# Mutating a minibinder against a tail assembly chaperone

The target is a tail assembly chaperone from the Terrabacteria group.

Target sequence: MLKKDIEIDGKLVPFRASATIPRLYRAQFKRDIFKDLLKLERSIQSNDEESSELPIDDLEMFENVAYIMAKHADPKQPGTPEDWLDQFDTFSIYSILPQILDLWNLNTYTESESKKKQDQAAGK

Starting binder sequence: NNKYRRRIKIIYFVKKFAKRDLRKVLEVEKDVKKAISLLKKLIEFLENEIKDYPSEKLENALKEVKEELKEVEKLA

Every structure and every change in binding described here comes from prediction, not measurement.

## The N-terminal part of helix 1

The first candidate carries R6Q, and computed binding stays about level with that of the starting design. In the binder's first helix, R6 lies against target E41 and forms a salt bridge with it, whereas glutamine rests against target Q45. The salt bridge seems dispensable, or the new contact makes up for it. The starting design remains the template, the best design so far and the one on which each mutation is made.

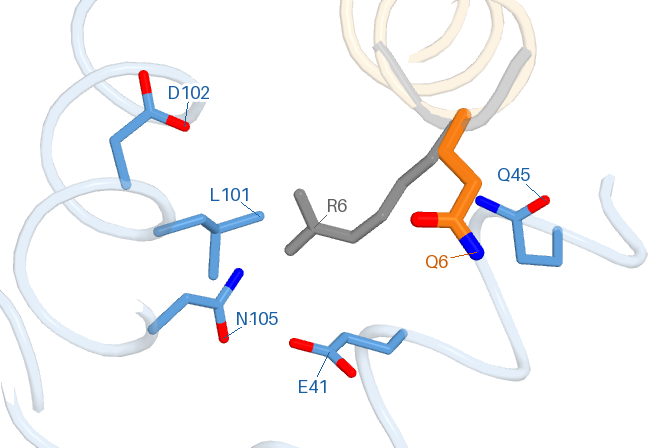
R6Q, with the old side chain in gray, the new one in orange, and target E41, Q45, L101, D102 and N105 in blue. Each close-up shows one of several predicted models, with close polar atoms joined by dashes; the text counts only contacts that most of the models share.

One residue earlier, R5F is strongly disfavored by the calculation. R5 has no steady contact with the target, yet with phenylalanine there the binder cannot be placed with confidence. The contacts do not explain this result.

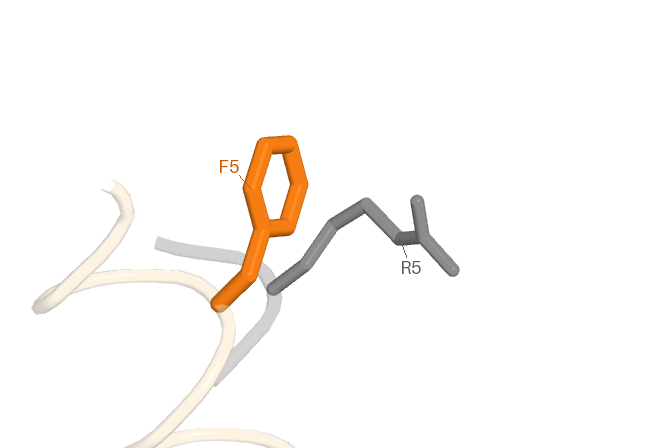
R5F overlaid on the template's pose, with no target residue near enough to draw.

With K9G, computed binding goes down sharply. The template's K9 leans on target Q45 and hydrogen bonds to the backbone of target N47, while the glycine candidate has no reliable bound arrangement. Glycine removes the side chain and tends to destabilize helices, and either effect could contribute.

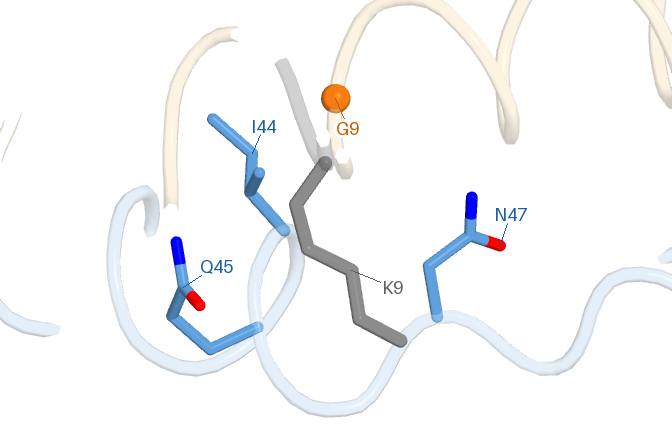
K9G overlaid on the template's pose, beside target I44, Q45 and N47.

K9T, at the same position, gives a much poorer predicted binder. Again no dependable complex emerges. Threonine is short, branched near the backbone and only modestly suited to a helix. Taken together, the two substitutions suggest that lysine's reach toward target Q45 and N47, its charge or its helical preference matters here.

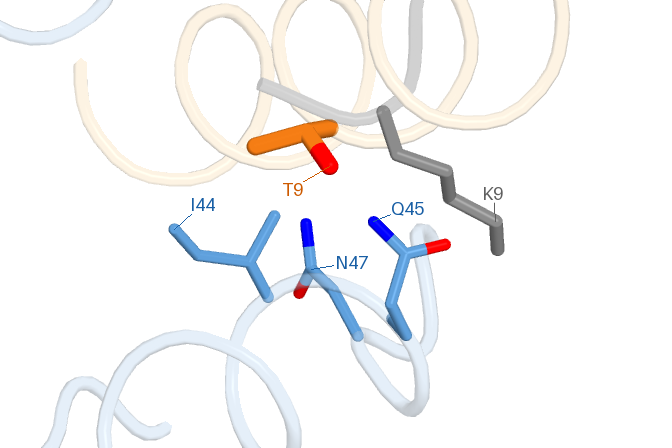
K9T on the template's pose, with target I44, Q45 and N47.

The R7I candidate is expected to be a far weaker binder. R7 sits against target P98 and makes a salt bridge with target D102, and with isoleucine the binder's placement becomes uncertain. A nonpolar side chain might suit the proline, but it cannot pair with aspartate, which is a plausible reason for the loss.

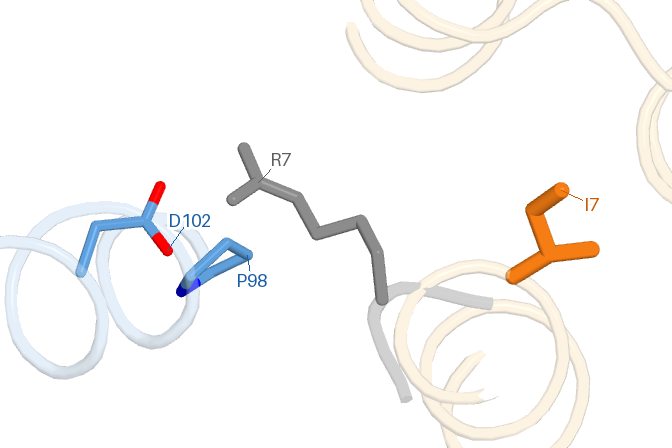
R7I superimposed on the template's pose, near target P98 and D102.

## Helix 1 beside target L54 and Y94

F17Y sends computed binding down steeply. The binder's F17 nestles among target L54, L59 and Y94, and the tyrosine version yields no trustworthy pose. The only addition is a hydroxyl, so this largely hydrophobic patch may lack either the room or a hydrogen bonding partner for it.

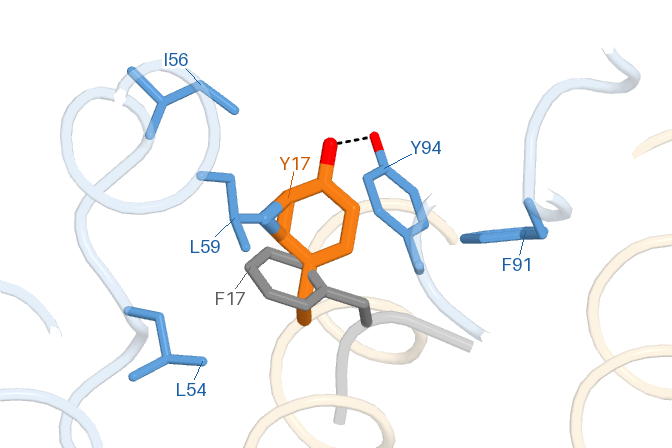
F17Y among target L54, I56, L59, F91 and Y94.

Next comes K16R, which the calculation heavily disfavors. K16 reaches into a target loop, hydrogen bonding to N47 and the backbones of D48 and S51 while lying along S52 and L54. Arginine only grazes target E49. Binder F13 picks up target L40, but binder K9 loses its hydrogen bond to target N47, and binder I10 and R20 lose touch with target L97 and L54, respectively. Since the charge is unchanged, the loop probably fits lysine's compact amino group better than arginine's broad, flat tip.

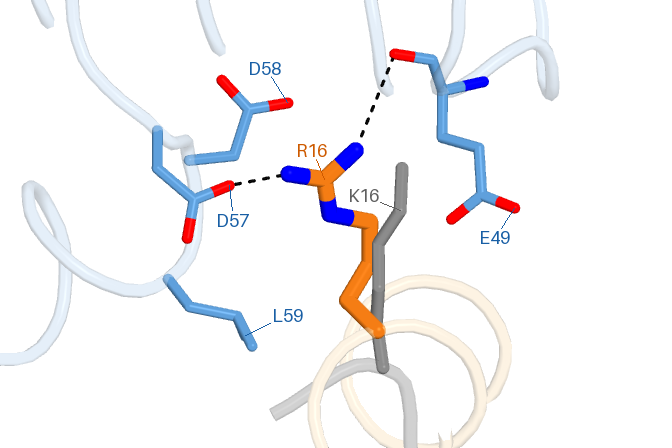
K16R with the old binder laid onto the new pose, showing target E49, D57, D58 and L59.

R20M makes a far poorer predicted binder. R20 rests on target L54, and the methionine candidate has no well-defined position on the target. Methionine could in principle make a similar nonpolar contact, so arginine's charged end may contribute something that this contact does not reveal.

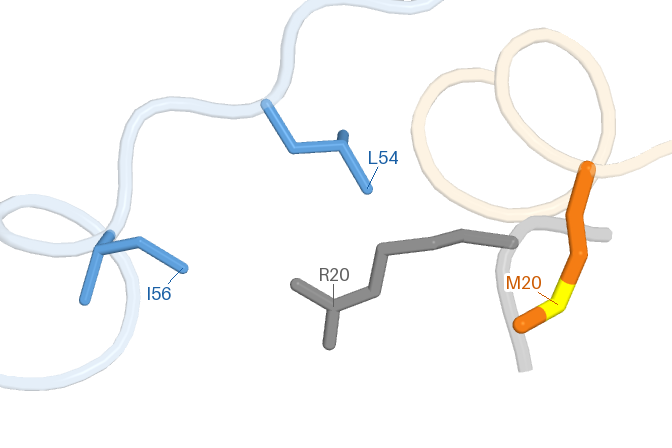
R20M overlaid on the template's pose, next to target L54 and I56.

For D21P, the calculation gives a large drop in binding. The binder's D21 touches target Y94 and hydrogen bonds to it, whereas the proline candidate cannot be docked reliably. Proline lacks a backbone amide hydrogen and may distort this end of helix 1.

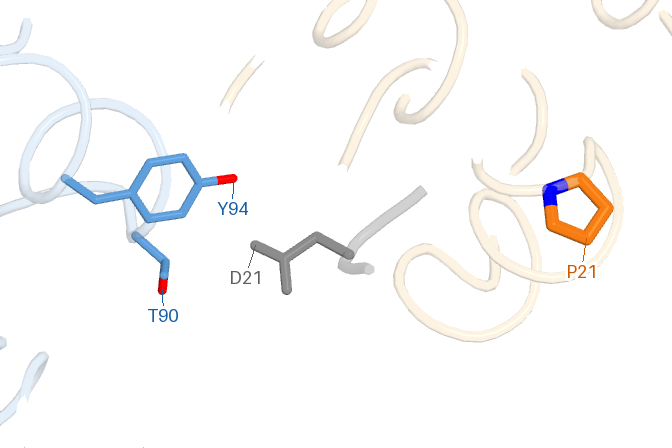
D21P on the template's pose, with target T90 and Y94.

D21S leaves computed binding essentially unchanged. Serine makes no lasting contact with the target. Elsewhere, binder K9 gains a hydrogen bond to the backbone of target Q45, binder F13 meets target L97, and target F91 gains binder V14 while losing binder L38. The aspartate's bond to target Y94 thus looks optional, which points to backbone disruption as the likelier trouble with proline. The starting design is still the template.

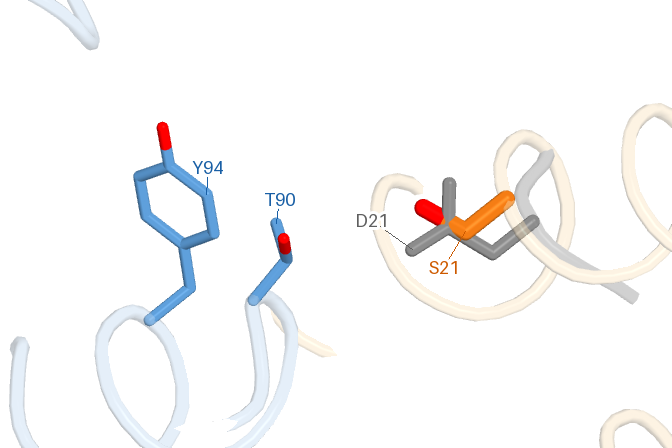
D21S beside target T90 and Y94.

## Aromatic side chains of helices 1 and 2

With Y12F, computed binding goes up. Both rings lie against target E49, so the contact changes are elsewhere. Binder F13 gains target L40 and I56, and the hydrogen bond from binder K9 moves from the backbone of target N47 to that of Q45. Binder D21 loses its hydrogen bond to target Y94, and binder L38 parts from target F91. Removing the hydroxyl may let helix 1 settle differently against the target's nonpolar residues. This candidate becomes the template.

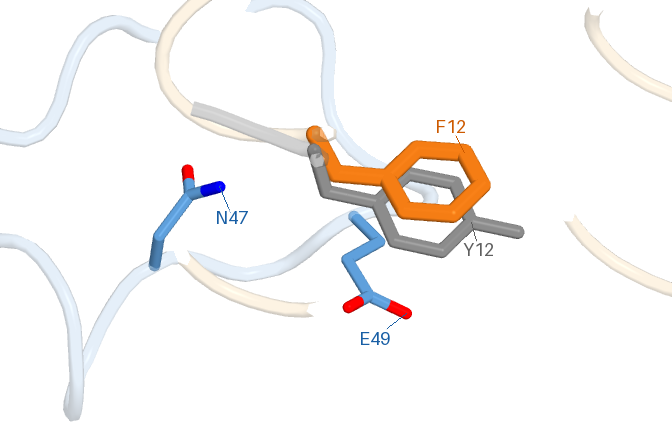
Y12F with target N47 and E49.

On that template, F45K is expected to be a much weaker binder. F45, in helix 2, covers target F91, S95 and P98, and with lysine no convincing complex is found. A flexible, charged side chain is probably a poor substitute for a flat ring against this mostly nonpolar surface.

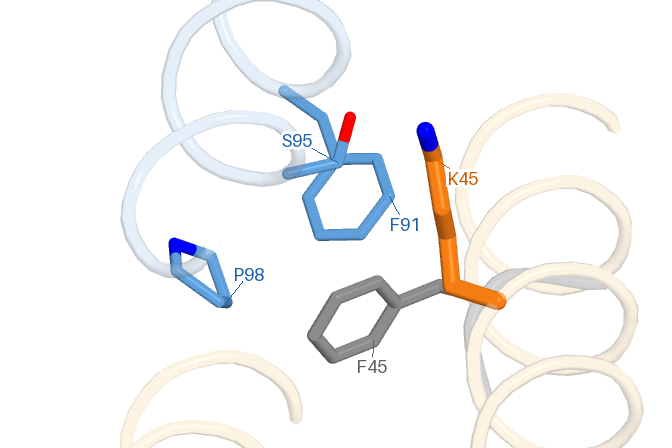
F45K overlaid on the template's pose, facing target F91, S95 and P98.

Back in helix 1, F13L is favored by the calculation. F13 contacts target L40, S43, I44, N47, P55, I56, L59 and L97, of which leucine keeps only P55 and L97. Meanwhile binder K9 gains contact with target I44 and exchanges its hydrogen bond to target Q45 for backbone hydrogen bonding with target N47. The smaller side chain may ease crowding and let its neighbors fit better, so touching more residues is not necessarily an advantage. The template now carries Y12F and F13L.

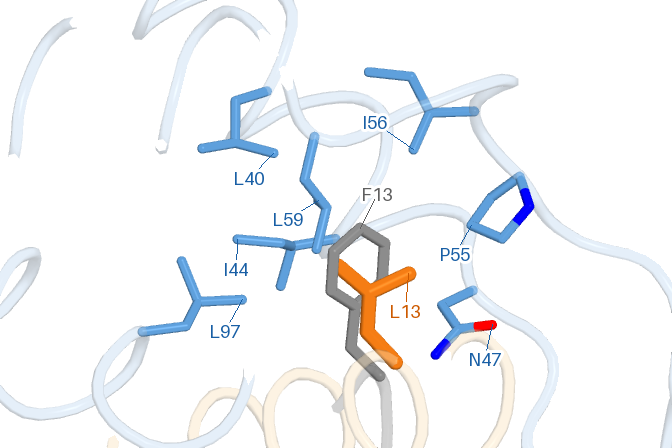
F13L among target L40, I44, N47, P55, I56, L59 and L97.

## Basic side chains near the target's acidic loop

K15F lowers computed binding by a wide margin. Neither lysine nor phenylalanine at this helix 1 position holds a steady target contact, although binder K57, in helix 3, loses its salt bridge with target E49. The effect appears indirect, and the local contacts do not account for it.

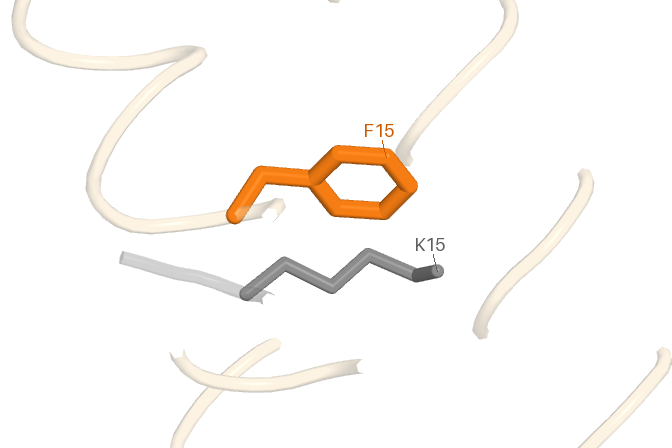
K15F, with no target residue close enough to be shown.

The R20K candidate is a much poorer predicted binder. In the current template, R20 lies on target L54 and also hydrogen bonds to the backbone of target D57. Lysine merely brushes D57, and binder F17 loses its own contact with that residue. As neither methionine nor lysine substitutes, the position seems to need arginine's combination of length and hydrogen bond donors.

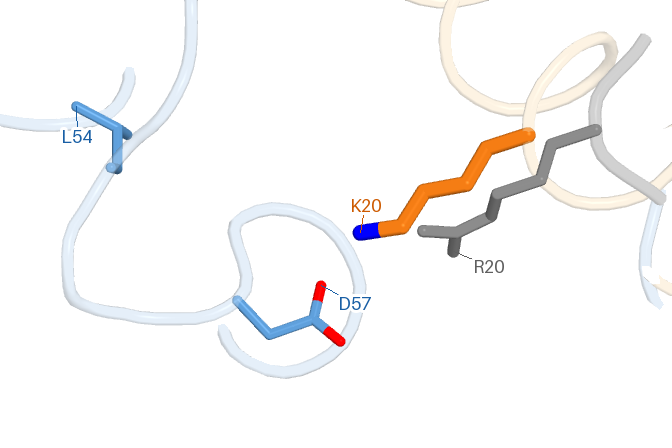
R20K next to target L54 and D57.

K16N is strongly disfavored by the calculation. The template's K16 hydrogen bonds to target N47 and the backbones of D48, S51 and E53, and it runs alongside target S52, E53 and L54. Asparagine makes only glancing contact with target N47 and E49. Binder K9 shifts its hydrogen bond from the backbone of target N47 to that of Q45 and loses a salt bridge with target E49, while binder L13 loses target P55. Asparagine is presumably too short, and it has no charge. Together with K16R, this suggests that the loop needs lysine's particular reach and tip.

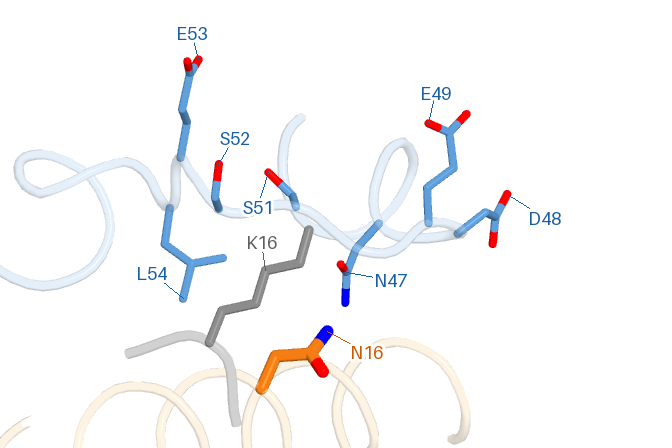
K16N with target N47, D48, E49, S51, S52, E53 and L54.

## The whole interface

The best design carries Y12F and F13L, and it is expected to be a far stronger binder than the starting design. Its interface is predicted with confidence.

Final binder sequence: NNKYRRRIKIIFLVKKFAKRDLRKVLEVEKDVKKAISLLKKLIEFLENEIKDYPSEKLENALKEVKEELKEVEKLA

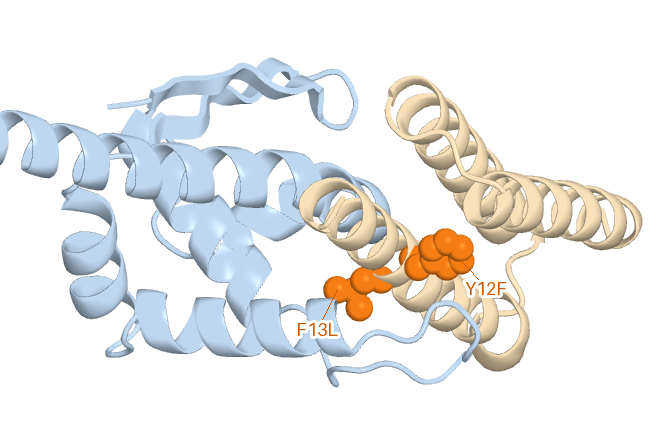
The final complex, with the target in pale blue, the binder in pale orange and the Y12F and F13L side chains as orange spheres.

The predictions favor a binder with nonpolar side chains fitted to the target's hydrophobic surface. In helix 1, that means phenylalanine at position 17 against target L54, L59 and Y94, and leucine in preference to phenylalanine at 13, against target P55 and L97. In helix 2, it means phenylalanine at 45, over target F91 and P98. Binder I10, V14, A18 and L42 also line this surface, though they are untested. At position 12, beside target E49, phenylalanine is preferred to tyrosine.

Around this core, the calculations favor specific basic residues on the binder: K16 for the backbone of the target's acidic loop, R20 for target L54 and the D57 backbone, K9 for target Q45, N47 and E49, and R7 for target P98 and D102. Positions 6 and 21 are more forgiving, accepting glutamine and serine, respectively, in the starting design.

The predictions argue against swapping lysine and arginine at 16 or 20, shortening or neutralizing the basic residues at 7, 9, 16 and 20, adding a hydroxyl at 17, and placing lysine at 45. They also disfavor helix breakers, as tried at 9 and 21, and phenylalanine at 5 or 15, even though neither of those positions steadily touches the target.